# Tuning a Helical Minibinder Against a YaeQ Family Protein

The starting design was a 72-residue minibinder directed at a YaeQ family protein from Thalassotalea. All complexes described here were computer models, and every binding outcome was a prediction drawn from them rather than a measurement.

Target sequence: MAQKSTIYKASMQITDLNREIYPHVQLTVARHPSETERRMMLRLLAFAHQYHEQLELCKGISTDDEPDIWVKNYSEEIELWVELGQLDEKRLKKASNRAQKVVIYAYGSASDIWWQKIQHKASQFSNLSVYQINEEQCNALGDLIQRSMELQFTIDGSQIWVGNESTALSIDINLLQDDT

Starting binder: MNEREKEKVEALIEILEFLLKFAKNEEYKKEVKELLKEAEELLKKGVTPDSEKVVKKLKREVIAIMRKVFNQ

This is the structural model for those sequences.
């Protein structure tokens, strides 16, 4: 029996003090049963952090040809490839070769070990940025999930403040590698 | 104020209204309310010779109280 995705609605007010932009976005998000709630909420955080008028959420389970979020131009060229998780060397090379810019959000308790193993390879790609988010903050973000969400994101330096009607929390977006 | 400055002040108002929901410390609540009044008055005045300096100062003050409220 095929597993059915759950549909979420997110109304997101984004206040990006770094870029001085203030978009309001309405998203419909599908979460496959194999995707954790905190991963889905991290997709929304990354969407806010990387906001662009042509930014698109992909299907939520990465395929060979799709990241989690991207920007494509009119010629089907990938300008921005955003992916969550601890990519292996093969996936990292594929993303870096396919897109003009690649941004990775590594998260979870094993992400320090992952970075130690991959950082030498990652440094070979000048178009790659890597961020890390700690375990406690990922879990706190995941706890905000609701079928219909009204979220406020405030981005200032390396911090993102995320809130709804009842809860506000801070997420540290730690830069491990900057692109050139 | 030009359109870019107006957008910045409107965004600062939205931040201040959000902070007011979560400020627990009475001194922080008072500071947030004072900044909110200042921002609203700035929108009403329109373009002045000093508006860029005033908006920049307001932004710095809002960021400062934001960090206090979120770290309380």
């Amino acid at each position: 029996m095929a597993q059915k995705s759950t549909i979420y609605k997110a109304s997101m007010q984004i206040t990006d003090l770094n870029r001085e932009i203030y978009p309001h976005v309405q998203l419909t998000v599908a979460r496959h049963p194999s995707e954790t709630e905190r991963r889905m909420m991290l997709r929304l955080l990354a969407f806010a952090h990387q906001y662009h008028e042509q930014l698109e959420l992909c299907k939520g389970i990465s395929t060979d040809d799709e990241p989690d979020i991207w920007v494509k131009n009119y010629s089907e060229e990938i300008e921005l490839w955003v992916e969550l998780g601890q990519l292996d060397e093969k996936r990292l090379k594929k993303a870096s070769n396919r897109a003009q810019k690649v941004v990775i959000y590594a998260y979870g308790s094993a992400s320090d070990i992952w970075w130690q193993k991959i950082q030498h390879k990652a440094s070979q790609f000048s178009n790659l940025s890597v961020y890390q988010i700690n375990e406690e903050q990922c879990n706190a973000l995941g706890d905000l999930i609701q079928r219909s969400m009204e979220l406020q994101f405030t981005i200032d330096g390396s911090q993102i403040w995320v809130g709804n009607e009842s809860t506000a929390l801070s997420i540290d977006i730690n830069l491990l590698q900057d692109d050139t | 104020m030009n359109e870019r400055e107006k957008e910045k002040v409107e965004a600062l108002i939205e931040i201040l209204e959000f902070l007011l929901k979560f400020a627990k410390n009475e001194e922080y609540k008072k500071e947030v309310k004072e900044l909110l009044k200042e921002a609203e008055e700035l929108l009403k005045k329109g373009v002045t010779p000093d508006s860029e300096k005033v908006v920049k100062k307001l932004k710095r003050e809002v960021i400062a109280i934001m960090r206090k409220v979120f770290n309380q």

The binder laid helices 1 and 3 against target strands and neighboring loops. From helix 1, A11 touched target Y22, I15 touched target T15, F18 lay on target Q152 and G163, and F22 covered target S166 through A168. From helix 3, I63 met target L17, while M66 and F70 rested on target W161. Binder K8 and K59 formed salt bridges with target E20.

Each step mutated the working design, meaning the best one so far. Residues belong to the binder unless marked as the target's.

## 1. I63K

I63, on helix 3, had packed against target L17. With I63K in place, predicted binding rose, and the mutation was kept.

The lysine still touched target L17 and added a salt bridge to target D156. Its long carbon chain and charged tip probably suited this border between nonpolar and acidic surface. Elsewhere, K21 paired with target E165, and K59 hydrogen-bonded to the target L17 backbone.

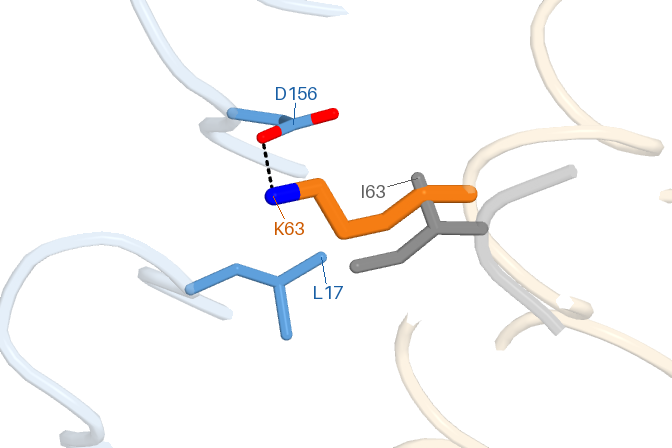
I63K beside target L17 and D156, with the old side chain gray, the new one orange and target residues blue. Throughout, dashed lines are the polar contacts of just the one model drawn; a bond that most other predictions lack is treated as absent in the text.

## 2. K59L

Besides touching target L17 and its backbone, K59 had paired with target E20. With K59L, modeled binding came out weaker than for the working design.

Leucine found no lasting contact, and M66 lost target T154. A shorter, uncharged side chain could supply neither of lysine's polar interactions, which likely explained the decline.

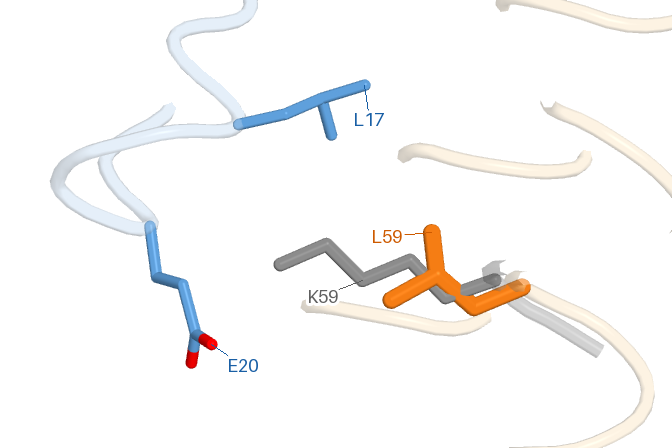
K59L with target L17 and E20.

## 3. E7D

E7, early in helix 1, had leaned on target Y22. Predicted affinity after E7D was reduced.

Aspartate only grazed the ring. Since the charge was unchanged, the missing methylene group probably mattered for reach.

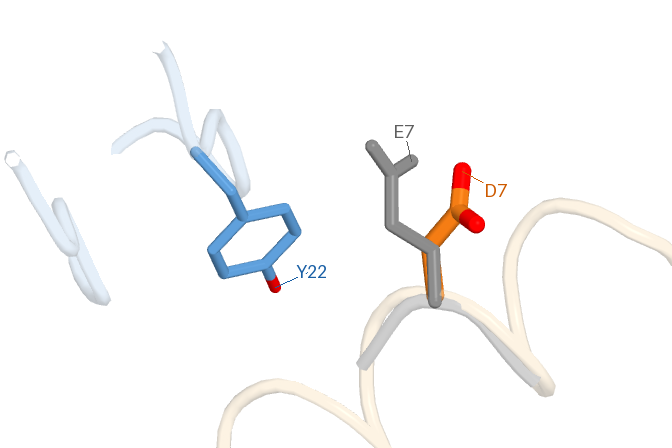
E7D near target Y22.

## 4. E3L, E7K, F22Q and M66L

E3 had no steady partner, E7 touched target Y22, F22 covered target S166 through A168, and M66 lay on target T154, D156 and W161. The variant's computed grip loosened sharply.

L3 remained unengaged, K7 scarcely reached target Y22, Q22 kept only target A168, and L66 lost target D156. I15 also left target T154. Packing thinned in several places, so no single mutation could be blamed.

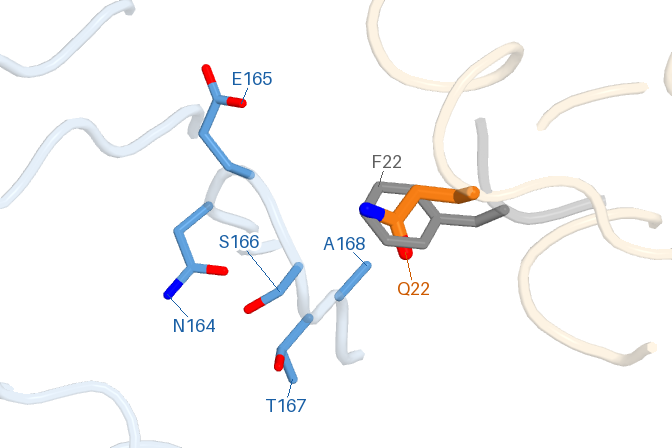
F22Q against target N164 through A168.

## 5. M66F

M66 had spanned target T154, D156 and W161. With M66F in place, predicted binding fell steeply.

Phenylalanine kept target T154 and W161 but lost D156, while contacts made by E7, I15 and K59 also disappeared. The bulky, rigid ring may have shifted the binder where flexible methionine had fitted.

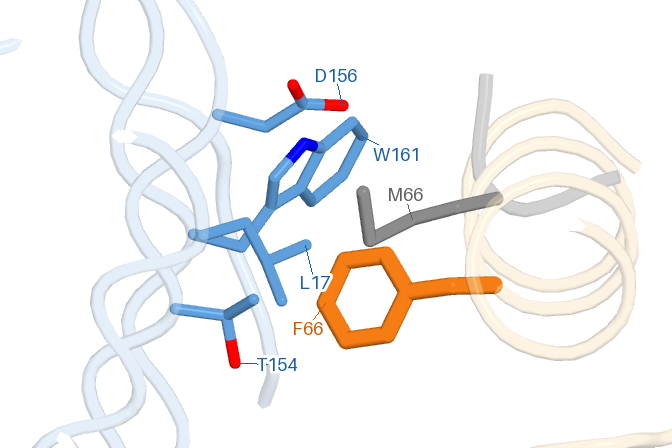
M66F among target L17, T154, D156 and W161.

## 6. F70V

F70, near the end of helix 3, had touched target W161, A168 and L169. With F70V, modeled binding came out about equal to that of the working design, which kept F70.

Valine retained only target W161. F18 also lost target A168, and K21 its salt bridge. The larger ring's extra contacts apparently contributed little.

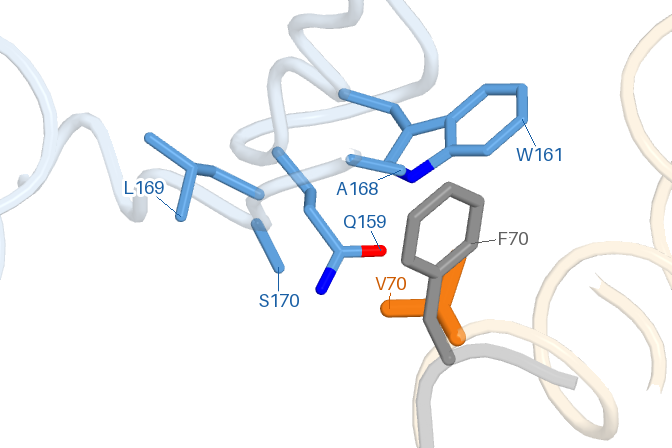
F70V with target Q159, W161 and A168 through S170.

## 7. F22L

F22 had rested on target S166, T167 and A168. Predicted affinity after F22L dropped.

Leucine touched the same residues, and F18 gained target N164, but I15 lost target T154 and K59 its backbone hydrogen bond. A branched side chain may have seated helix 1 less well than a flat ring.

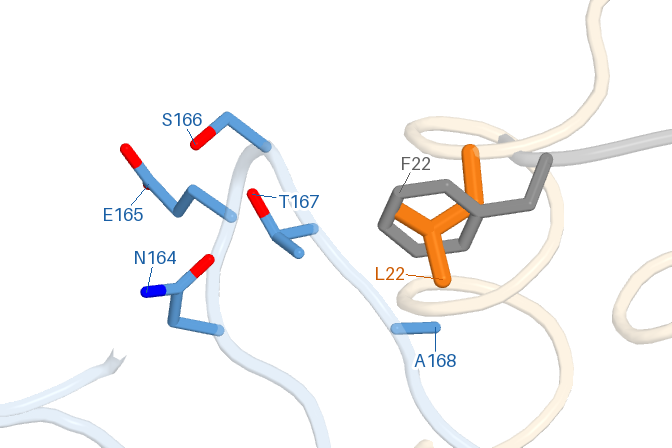
F22L beside target N164 through A168.

## 8. F22H and F70V

F22 had covered target S166 through A168, and F70 had reached target W161, A168 and L169. The double mutant's computed grip tightened, and both mutations were carried forward.

Histidine preserved the packing, added target W161 and hydrogen-bonded to the target N164 backbone. V70 again touched only target W161. Because F70V alone had been neutral, the gain probably came from histidine's flat yet polar ring.

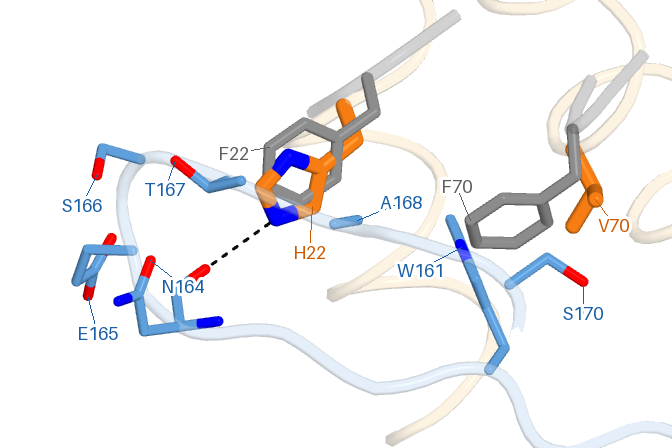
F22H and F70V with target W161, N164 through A168, and S170.

## 9. I15V

I15, midway along helix 1, had contacted target T15, L17 and T154. With I15V in place, predicted binding rose, and valine joined the working design.

Valine kept both threonines and gave up target L17, while K8 gained packing against target E20. Removing one carbon may have let the helix settle more comfortably.

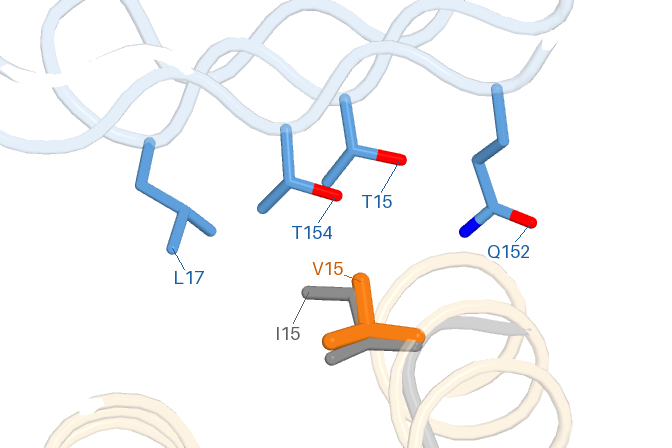
I15V among target T15, L17, Q152 and T154.

## 10. A11S

A11 had sat against target Y22. With A11S, modeled binding came out weaker than for the working design.

Serine still touched the ring, but K8 lost its packing on target E20. The hydroxyl gained no hydrogen bond to the target, so burying it was probably costly.

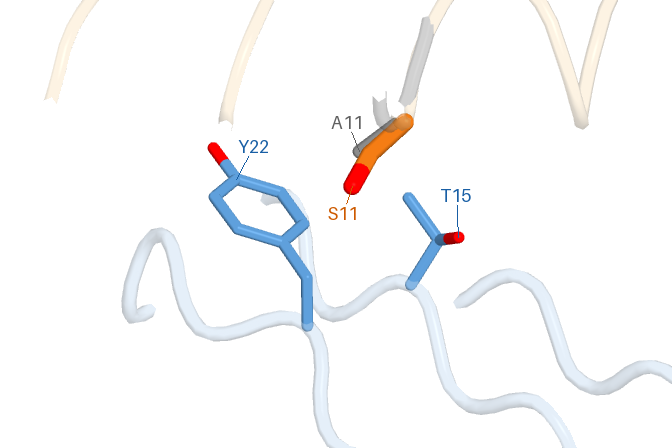
A11S near target T15 and Y22.

## 11. L19Y

L19, on helix 1, had packed against target W161. Predicted affinity after L19Y was essentially unchanged, and leucine stayed.

Tyrosine touched target A168 instead. Gains elsewhere, including a salt bridge from R4 to target E20, seemingly offset packing lost by K8, V15 and F18.

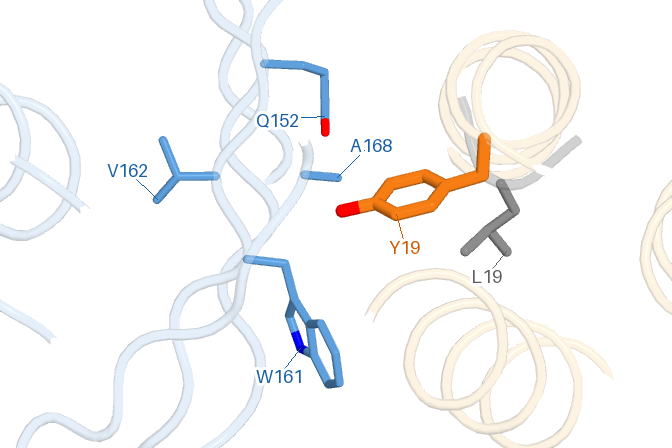
L19Y with target Q152, W161, V162 and A168.

## 12. K8L, E14R, L19T and K21Q

Along helix 1, K8 had touched target Y22 and paired with target E20, E14 had met target Q13, L19 had met target W161, and K21 had paired with target E165. The variant's computed grip tightened, and all four mutations were adopted.

L8 kept only target Y22, while R14 and T19 retained their predecessors' partners. Q21 traded the salt bridge for a hydrogen bond to the target E165 backbone. The lost charge pairs were evidently dispensable in this combination, but the source of the gain was not isolated.

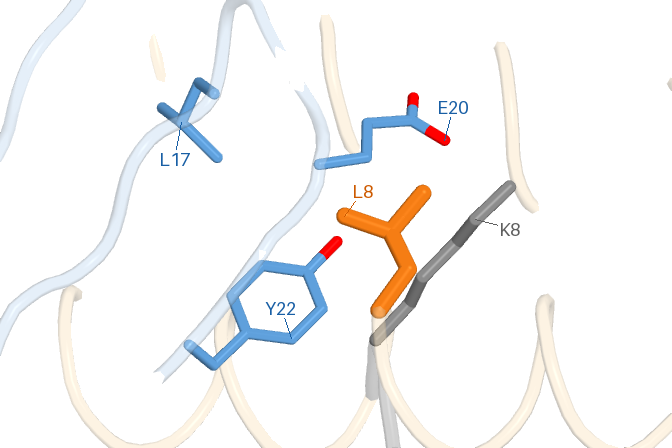
K8L beside target L17, E20 and Y22.

## 13. L8Y and H22F

L8 had touched target Y22, and H22 had combined packing with a hydrogen bond to the target N164 backbone. With both mutations in place, predicted binding fell.

Y8 still met target Y22. F22 preserved the packing but lacked the hydrogen bond, and K59 lost its packing on target L17. This fitted the reading of step 8, although L8Y could have contributed.

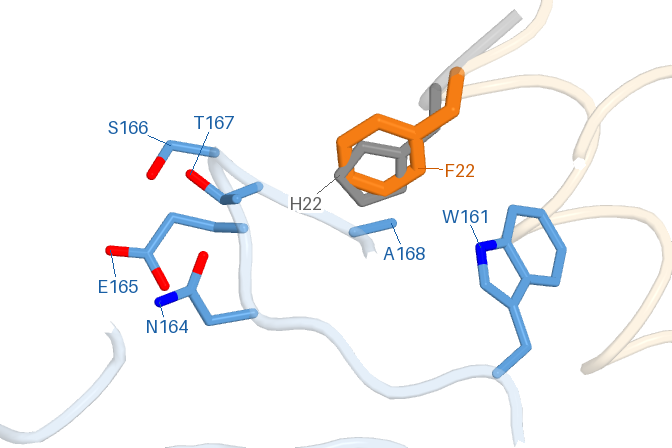
H22F with target W161 and N164 through A168.

## 14. H22K and K63R

H22 had bonded to the target N164 backbone, and K63 had touched target L17 while pairing with target D156. With these mutations, modeled binding came out about level with the working design, and neither was kept.

K22 hydrogen-bonded to the backbone of target N164 and E165. R63 kept the salt bridge but left target L17, and V15 and Q21 lost some packing. Preserving the polar interactions may have been enough.

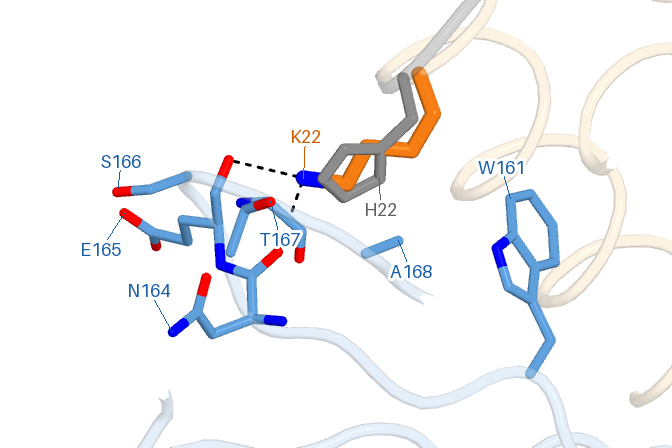
H22K against target W161 and N164 through A168.

## 15. R4M, L8I, H22L and K63R

R4 had paired with target E20, L8 had touched target Y22, H22 had bonded to target N164, and K63 had paired with target D156. Predicted affinity after these mutations was greatly reduced.

I8 and R63 kept their partners. M4 gave up the salt bridge, L22 packed without hydrogen bonding, and K59 lost its backbone bond. These polar losses plausibly added up, though their shares could not be separated.

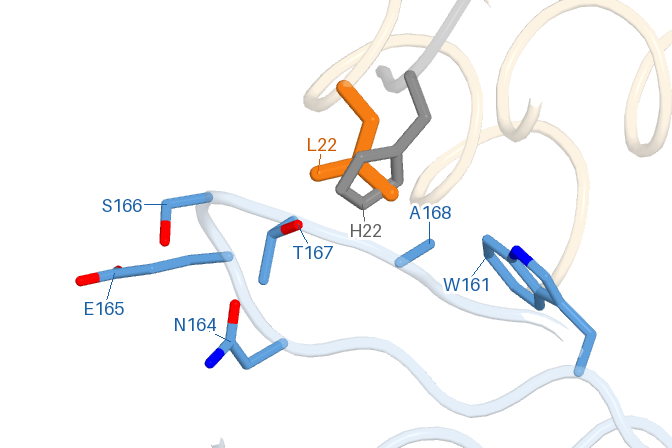
H22L near target W161 and N164 through A168.

## 16. E7K, Q21R, E38I and M66L

E7 had touched target Y22, Q21 had bonded to the target E165 backbone, and M66 had spanned target T154, D156 and W161. E38, on helix 2, had no steady partner. The variant's computed grip neither tightened nor loosened, and the working design stood.

K7 kept target Y22, R21 switched its hydrogen bond to target Q152, I38 stayed unengaged, and L66 lost target D156. R14 and V70 gained contacts, while V15, F18 and T19 lost some. E7K and M66L were tolerated here, casting suspicion on F22Q in step 4 without isolating it.

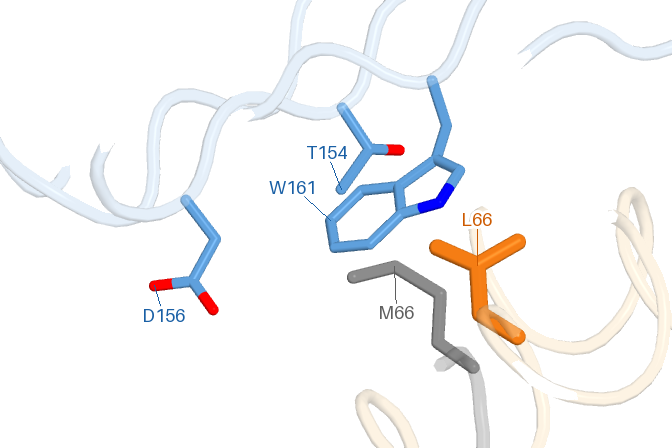
M66L with target T154, D156 and W161.

## The resulting design

The best design came from step 12 and carried K8L, E14R, I15V, L19T, K21Q, F22H, I63K and F70V. It was predicted to bind far better than the start, with a confidently modeled interface.

Final binder: MNEREKELVEALIRVLEFTLQHAKNEEYKKEVKELLKEAEELLKKGVTPDSEKVVKKLKREVKAIMRKVVNQ

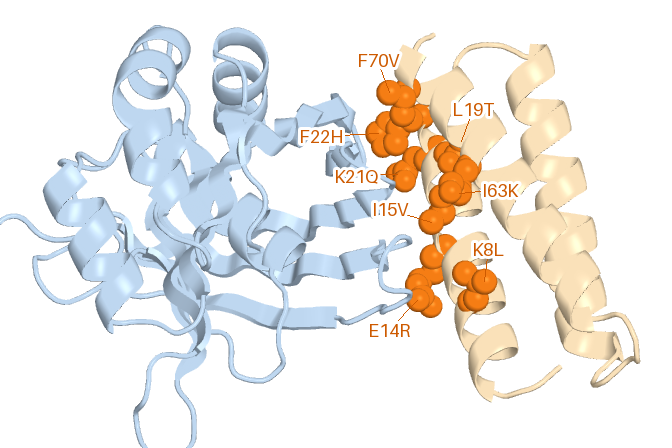
The whole final complex, with the target pale blue, the binder pale orange and side chains that differ from the start as orange spheres.

## What the predictions favored

The models favored a compact, largely nonpolar center. Alanine at 11 suited target Y22, valine at 15 suited target T15 and T154, and flexible methionine at 66 lay alongside target W161. F18 packed there too but was never varied, and valine sufficed at 70.

Around that center, the predictions favored long, positive side chains at 59 and 63, facing target E20 and D156. Position 22 did best when it both packed and hydrogen-bonded to the target backbone at N164, as histidine did. Position 7 appeared to need enough length to reach target Y22.

The predictions argued against phenylalanine at 66, serine at 11, aspartate at 7, and leucine at 22 or 59.